Client: The target is a nuclease homologue from Rhodobacterales: MLKSFSFWACLAASCAISSASFSAPVRPQDVYVIDGDTIDVEGQRYRLVGFDTPETWKPKCNFELQLGKQATARLRTLVTSGQILEINILPGKDKYGRGLAKLLVGGADVGDILRDEGLARSYTGGKRQEWC

The starting minibinder is: WNRRERRRRRRIIRRLANIVLKIVEIIIKLVKKYMKTKNKKTKRRLRRIIIRLVRRARRLIRRALRIAGGENSVITRQLRQNLIILEKILRELA

Structure prediction before any mutation:
């Protein structure tokens, strides 16, 4: 007789509880990529938390513009990759009135993917690092 | 429902959801502390606090979903996922 494993046993085994545990599926066609760290989902705008990508609007140099375009294109590719797409909506809004969220592709935070590829930097608020 | 009433309901749902999301952030932090703590008195205190917060969040989610009346949106899907996880936590702790 197979006794089902408890949710707690999974947490103890190697699955630390995180915000990702609370993520919900979204369809790729319901996600519009604005830039490398900003998306619209079902008519609502979200700043993806934890990372910063170079600006494509009023960049300070051509390098920032080109890297920002690469980050934006890469996020679009991730969203349309066919991998499972999930969002974790977070409380609050930023100073522009955008919601806050994390976006996961294939279970991985897109911020981690973009950082690993050199298209983003860690960011927790405050002064942004220059790209130039 | 007419357009004005639908807008009113969505505003209420977003407000409730924001409160739930704040409570969920606290619950995650407390569950992590609970799993790491070896002191029996501290574990019992954390358990009681977590159960209280989970029950509060669950009540708010149920209210928000009742107001939504079956409407499917990214917010209501997030709330349903939250409810599933919160009920699992309650099952293990209570």

Consultant: All structures and binding outcomes here are computed predictions, not assay measurements.

Client: The first variant swaps binder asparagine 18 to glutamine, lysine 22 to phenylalanine and isoleucine 85 to phenylalanine. In helix 1, Asn18 and Lys22 touch target Pro91, and Asn18 hydrogen-bonds to target Gly92's backbone. In helix 3, Ile85 meets target Phe22. Is predicted binding impaired?

Consultant: No, it's enhanced, making this the reference for comparison. The longer Gln18 adds a hydrogen bond to target Leu90's backbone, which may help. Binder Phe22 covers target Pro91 and Gly92, and Phe85 meets target Phe22. No swap earns individual credit.

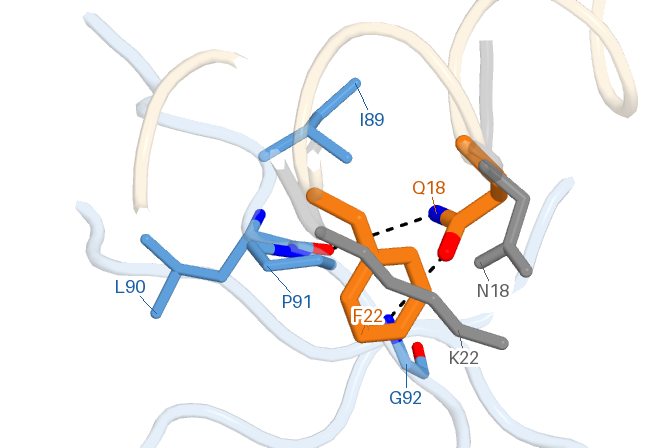
Swaps at 18 and 22 near target Leu90, Pro91 and Gly92, with old side chains gray, new ones orange and target residues blue. Here and below, any dashes link polar atoms that lie close in one sampled model; some don't hold up in repeat predictions, and the text doesn't count them.

Client: Next come glutamate 25 to glutamine, valine 74 to isoleucine and arginine 77 to proline. Glu25 touches target Pro91; Val74 nestles among target Val26, Val41, Glu42 and Ile89; Arg77 bonds to target Pro25's backbone and salt-bridges Glu42. Better, worse or the same?

Consultant: Predicted binding is worse. Gln25 keeps its contact and Ile74 adds target Ile87, but Pro77 loses both polar links and may strain helix 3.

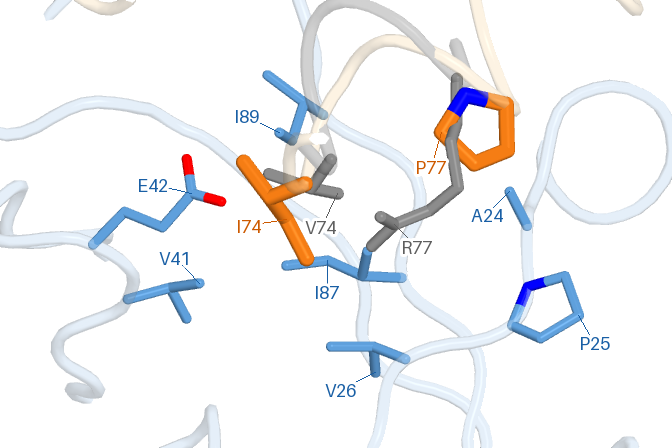
Swaps at 74 and 77 near target Pro25, Val41 and Glu42.

Client: Characterise glutamine 18 to leucine, with glutamate 25, methionine 35 and glutamate 92 each to glutamine. The first two contact the target's Pro91 loop, Met35 touches target Trp8 and Ala12, and Glu92 hydrogen-bonds to that tryptophan.

Consultant: Greatly impaired binding is predicted. Gln35 gains a bond to target Trp8's backbone, but Gln92 loses that residue and Leu18's side chain cannot hydrogen-bond. Those losses probably dominate.

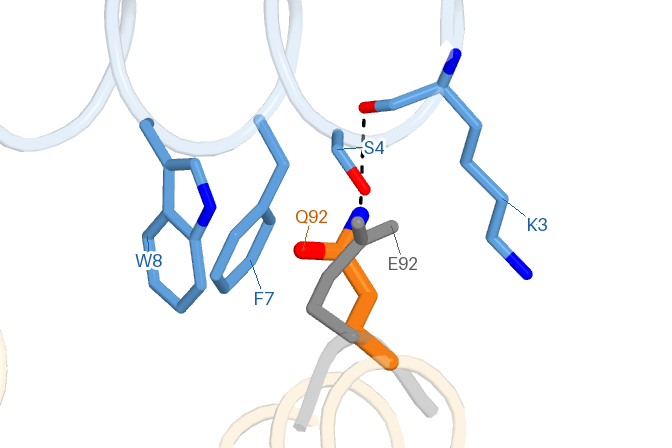
Glutamate 92 to glutamine near target Ser4, Phe7 and Trp8.

Client: Take phenylalanine 22 to lysine, glutamate 25 to glutamine, serine 73 to threonine and phenylalanine 85 to methionine. The first two touch target Pro91, loop residue Ser73 grazes target Glu42, and Phe85 meets target Phe22. The consequence?

Consultant: None, as modelled. Lys22 and Gln25 still touch target Pro91, while Met85 meets target Ser21 and Phe22. Neither binder ring seems essential.

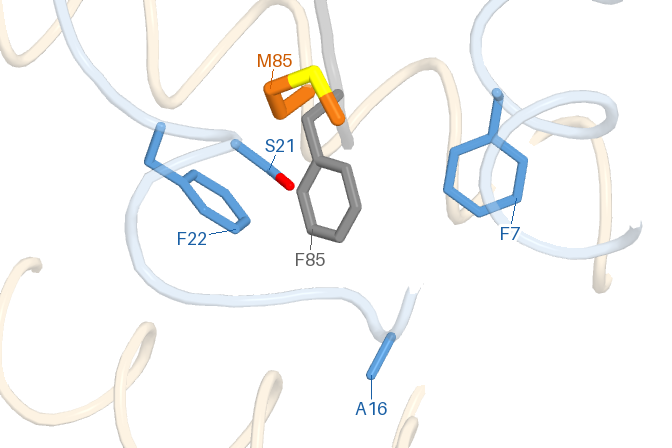
Phenylalanine 85 to methionine near target Ser21 and Phe22.

Client: Classify phenylalanine 22 to isoleucine, isoleucine 28 to leucine and lysine 32 to arginine. These helix 1 residues respectively cover target Pro91, touch target Ile17 and Phe22, and graze target Ser14.

Consultant: Affinity-reducing, by prediction. Ile22 only brushes target Pro91, Leu28 keeps its partners and Arg32 stays peripheral. The contacts offer no clear explanation.

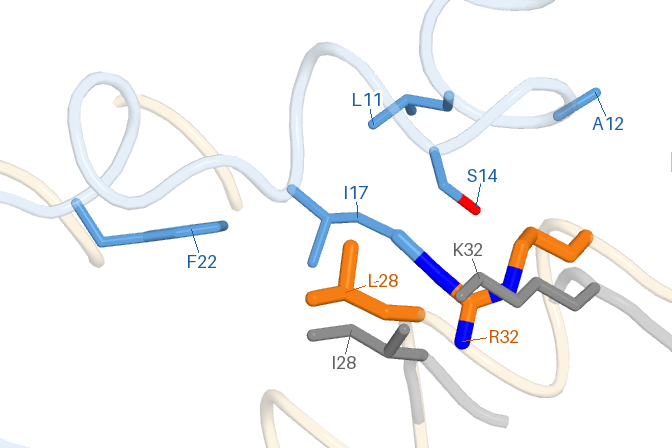
Swaps at 28 and 32 near target Ser14, Ile17 and Phe22.

Client: Consider alanine 17 to histidine, valine 31 to alanine, asparagine 82 to leucine and lysine 88 to arginine. Ala17 has no steady partner; the others respectively touch target Trp8, graze target Phe22 and touch target Phe7. Is binding impaired?

Consultant: No, it's predicted to improve, and this becomes the reference. His17 reaches target Ile89, Ala31 adds target Leu11, Leu82 settles against target Phe22, and Arg88 hydrogen-bonds to target Lys3's backbone. Broader hydrophobic coverage may contribute.

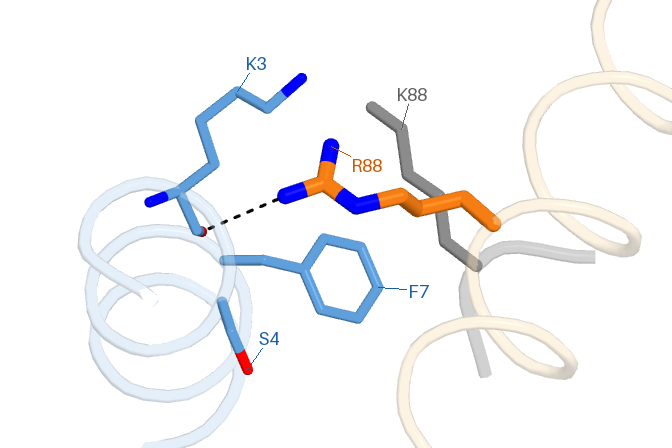
Lysine 88 to arginine near target Lys3 and Phe7.

Client: What about histidine 17, arginine 77 and arginine 88, each to valine? They engage target Ile89, target Pro25 and Glu42, and target Lys3 and Phe7, respectively. Better, worse or the same?

Consultant: Far worse in the predictions. Val17 loses steady contact, Val77 touches target Ala24 and Val88 target Ser4. Short, uncharged valine cannot replace Arg77's salt bridge, a likely cost.

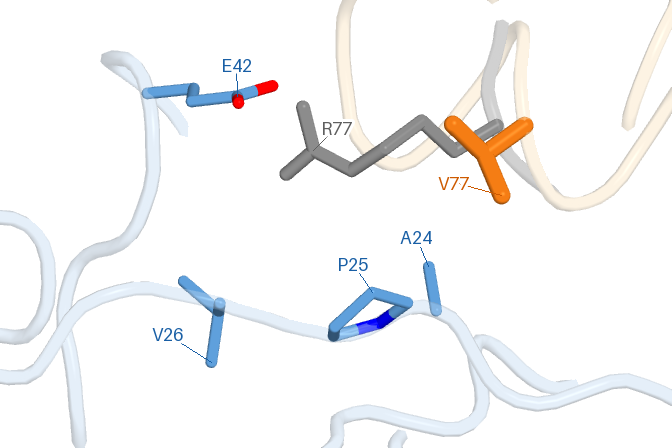
Arginine 77 to valine near target Ala24, Pro25 and Glu42.

Client: Characterise leucine 21 to phenylalanine, phenylalanine 22 to glutamine and phenylalanine 85 to leucine. Leu21 lies against target Ile89, Leu90 and Pro91; binder Phe22 now just grazes that proline; Phe85 touches target Phe7 and Phe22.

Consultant: Severely impaired predicted binding. Phe21 trades target Ile89 for target Phe22, Gln22 has no steady partner, and Leu85 retains only target Phe7. The ring at 21 may be too bulky.

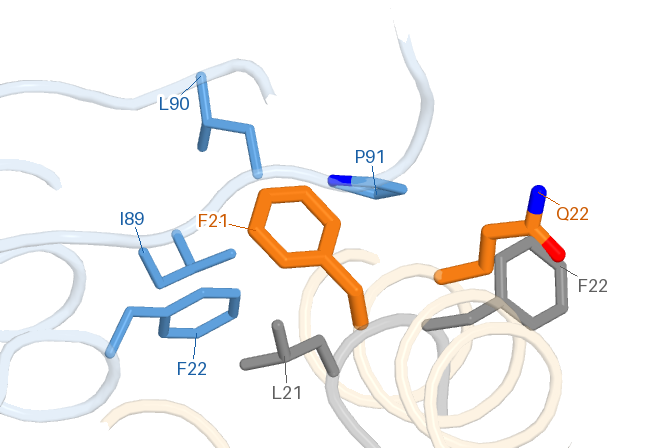
Swaps at 21 and 22 near target Phe22, Ile89 and Pro91.

Client: Now methionine 35 to isoleucine, serine 73 to threonine and isoleucine 89 to valine. Met35 touches target Trp8, Ser73 skims target Glu42, and binder Ile89 meets target Phe7. Any consequence?

Consultant: None predicted. Ile35 adds target Leu11 and Ala12, and the others keep their partners, as suits conservative swaps.

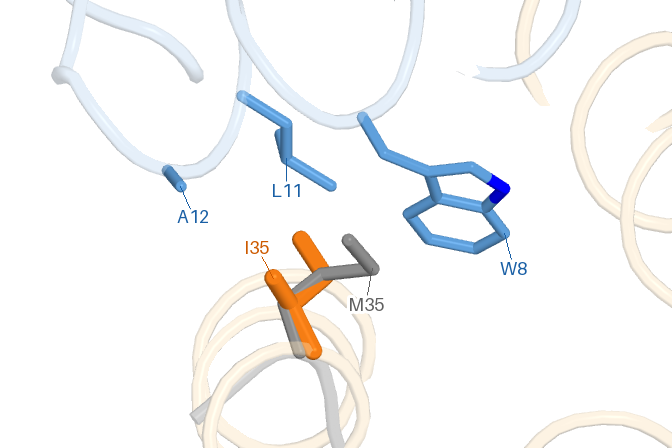
Methionine 35 to isoleucine near target Trp8, Leu11 and Ala12.

Client: Classify valine 24 to glutamate, arginine 77 to proline, glutamine 81 to serine and arginine 88 to methionine. Val24 touches target Phe22, Gln81 brushes it, and the arginines bond to target Pro25, Glu42 and Lys3.

Consultant: Strongly affinity-reducing, as computed. The binder finds no reliable placement, so new contacts are unknown. A charge against target Phe22 and a proline in helix 3 are plausible causes.

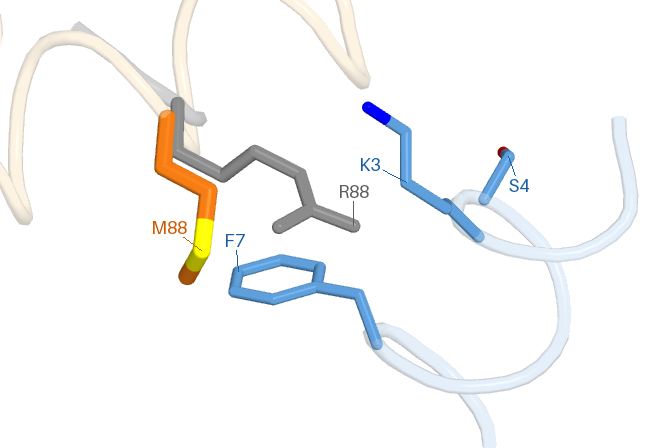
Arginine 88 to methionine, overlaid on the reference pose, near target Lys3 and Phe7.

Client: Take histidine 17 to serine, lysine 32 to leucine and arginine 88 to phenylalanine. They currently contact target Ile89, Leu11, and Lys3 and Phe7, respectively. Is binding impaired?

Consultant: Yes, in the model. Ser17 loses steady contact, Leu32 retains its partner and Phe88 shifts to target Trp8. Binder Glu92 loses target Ser4 and Phe7, perhaps displaced by the new ring.

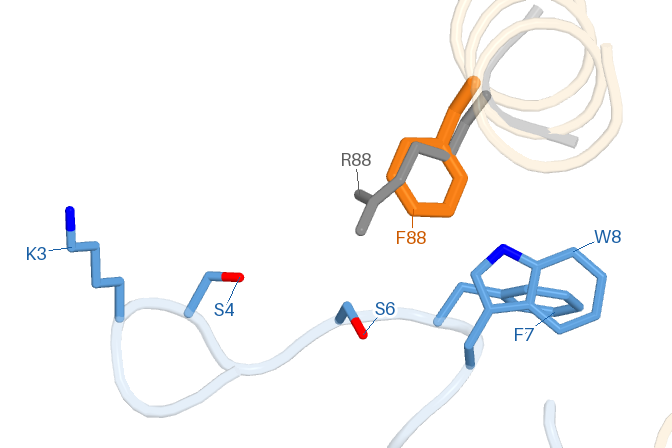
Arginine 88 to phenylalanine near target Ser4, Phe7 and Trp8.

Client: Next are asparagine 2 to serine, histidine 17 to glutamine, phenylalanine 22 to arginine and glutamine 81 to isoleucine. Asn2 has no steady partner, His17 touches target Ile89, and the others graze target Pro91 and Phe22, respectively. Better, worse or the same?

Consultant: Predicted binding is about the same. Ile81 packs against target Phe22 and Ala24, perhaps offsetting Gln17's fainter contact. Ser2 and Arg22 contribute little contact.

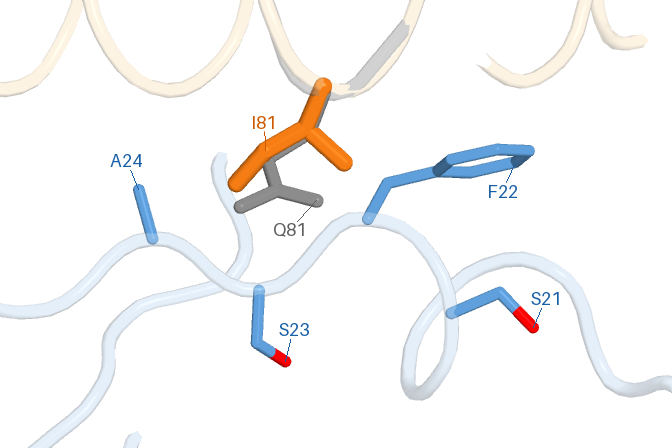
Glutamine 81 to isoleucine near target Phe22 and Ala24.

Client: Characterise arginine 14 to tyrosine, leucine 21 to phenylalanine, phenylalanine 85 to tryptophan and arginine 88 to asparagine. Arg14 touches target Gln44, Leu21 target Ile89 through Pro91, and the others share target Phe7.

Consultant: Heavily impaired binding is expected. Tyr14 moves to target Tyr46 and Lys93, while Trp85 and Asn88 lose target Phe7. Phe21 again loses target Ile89, reinforcing the suspicion about bulk.

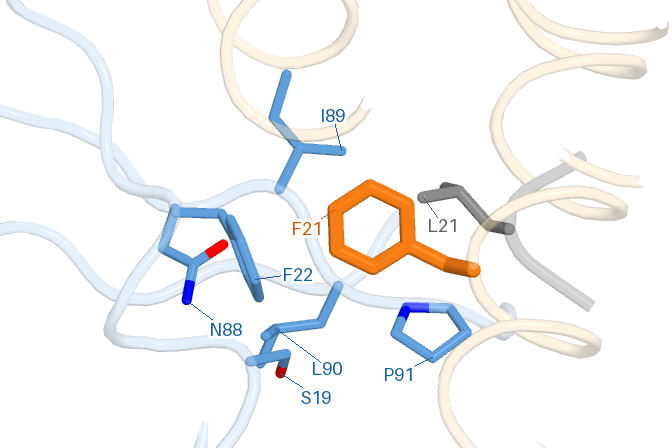
Leucine 21 to phenylalanine near target Ser19, Ile89 and Pro91.

Client: Consider glutamate 25 to histidine, glutamine 78 to alanine and glutamate 92 to phenylalanine. Glu25 skims target Pro91. Gln78 hydrogen-bonds to target Asn88 and the backbones of target Phe22 and Ile89; Glu92 bonds to target Ser4 and Trp8. In a word?

Consultant: Decline, and a steep predicted one. His25 stays marginal, Ala78 only brushes target Ala24, and Phe92 merely rests on target Trp8. Losing both hydrogen-bond networks probably explains it.

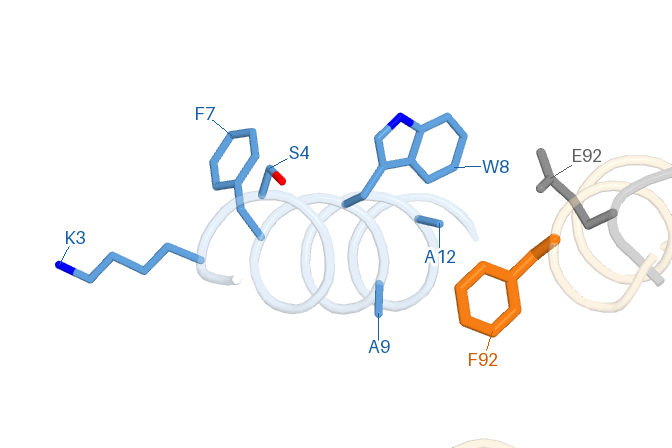
Glutamate 92 to phenylalanine near target Ser4, Phe7 and Trp8.

Client: Classify glutamate 25 to lysine, methionine 35 to glutamine, valine 74 to arginine and phenylalanine 85 to tyrosine. Respectively, they border target Pro91, Trp8, the Val26/Val41/Ile89 cluster, and Phe7 and Phe22.

Consultant: Sharply affinity-reducing, by prediction, with no trustworthy arrangement to inspect. Arg74 may force a long, charged side chain into a largely hydrophobic site.

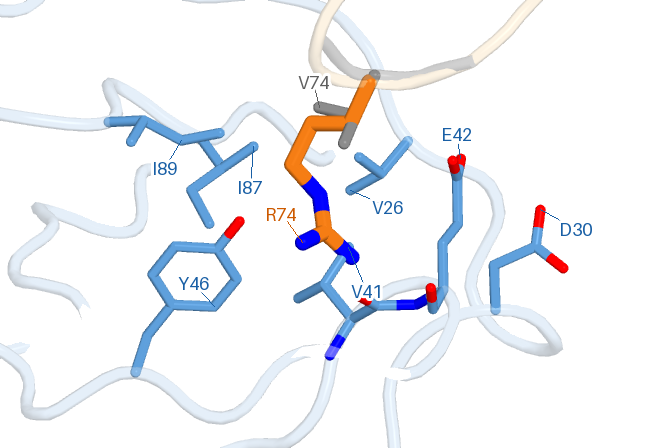
Valine 74 to arginine, overlaid on the reference pose, near target Val26, Val41 and Ile89.

Client: Take lysine 32 to valine, methionine 35 to glycine and arginine 88 to isoleucine. They contact target Leu11, Trp8, and Lys3 and Phe7, respectively. Is binding impaired?

Consultant: No, predicted binding is roughly preserved. Val32 keeps target Leu11, Gly35 just skims target Trp8, and Ile88 retains target Phe7. Met35's packing and Arg88's hydrogen bond appear dispensable here.

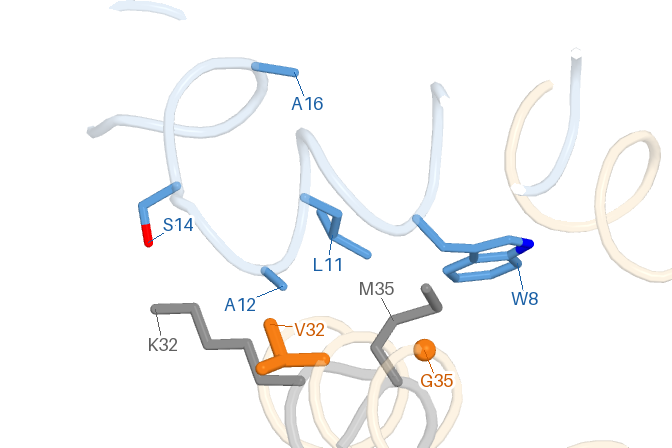
Swaps at 32 and 35 near target Trp8 and Leu11.

Client: Which design comes out best?

Consultant: The reference carrying His17, Gln18, Phe22, Ala31, Leu82, Phe85 and Arg88. It is predicted to bind far better than the start, with a confidently modelled interface: WNRRERRRRRRIIRRLHQIVLFIVEIIIKLAKKYMKTKNKKTKRRLRRIIIRLVRRARRLIRRALRIAGGENSVITRQLRQLLIFLERILRELA

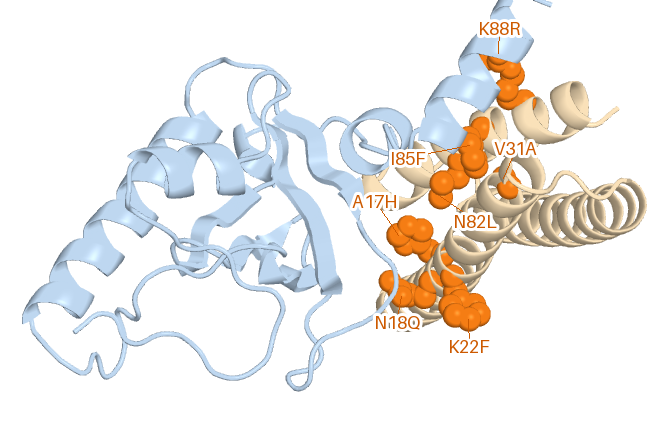
The final complex, target pale blue and binder pale orange, with changed side chains as orange spheres.

Client: What does this target want from a binder?

Consultant: The predictions favor hydrophobic packing edged by hydrogen bonds, though grouped swaps leave individual roles inferred. Aliphatic Leu21 and Val74 suit the surface around target Ile89. Nonpolar residues at 24, 28, 82 and 85 surround target Phe22, while Ala31, Tyr34, Ile89 and Leu93 meet the target's Phe7 and Trp8.

The favored polar anchors are Gln18 for the target's Gly92 backbone, Arg77 for its Glu42, Gln78 for its Asn88 and nearby backbone, and Glu92 for its Ser4 and Trp8. Binder positions 22, 32, 35 and 88 tolerate some variety. The predictions argue against removing those anchors, placing rings at 21 or 88, adding charge at 24 or 74, and putting proline at 77.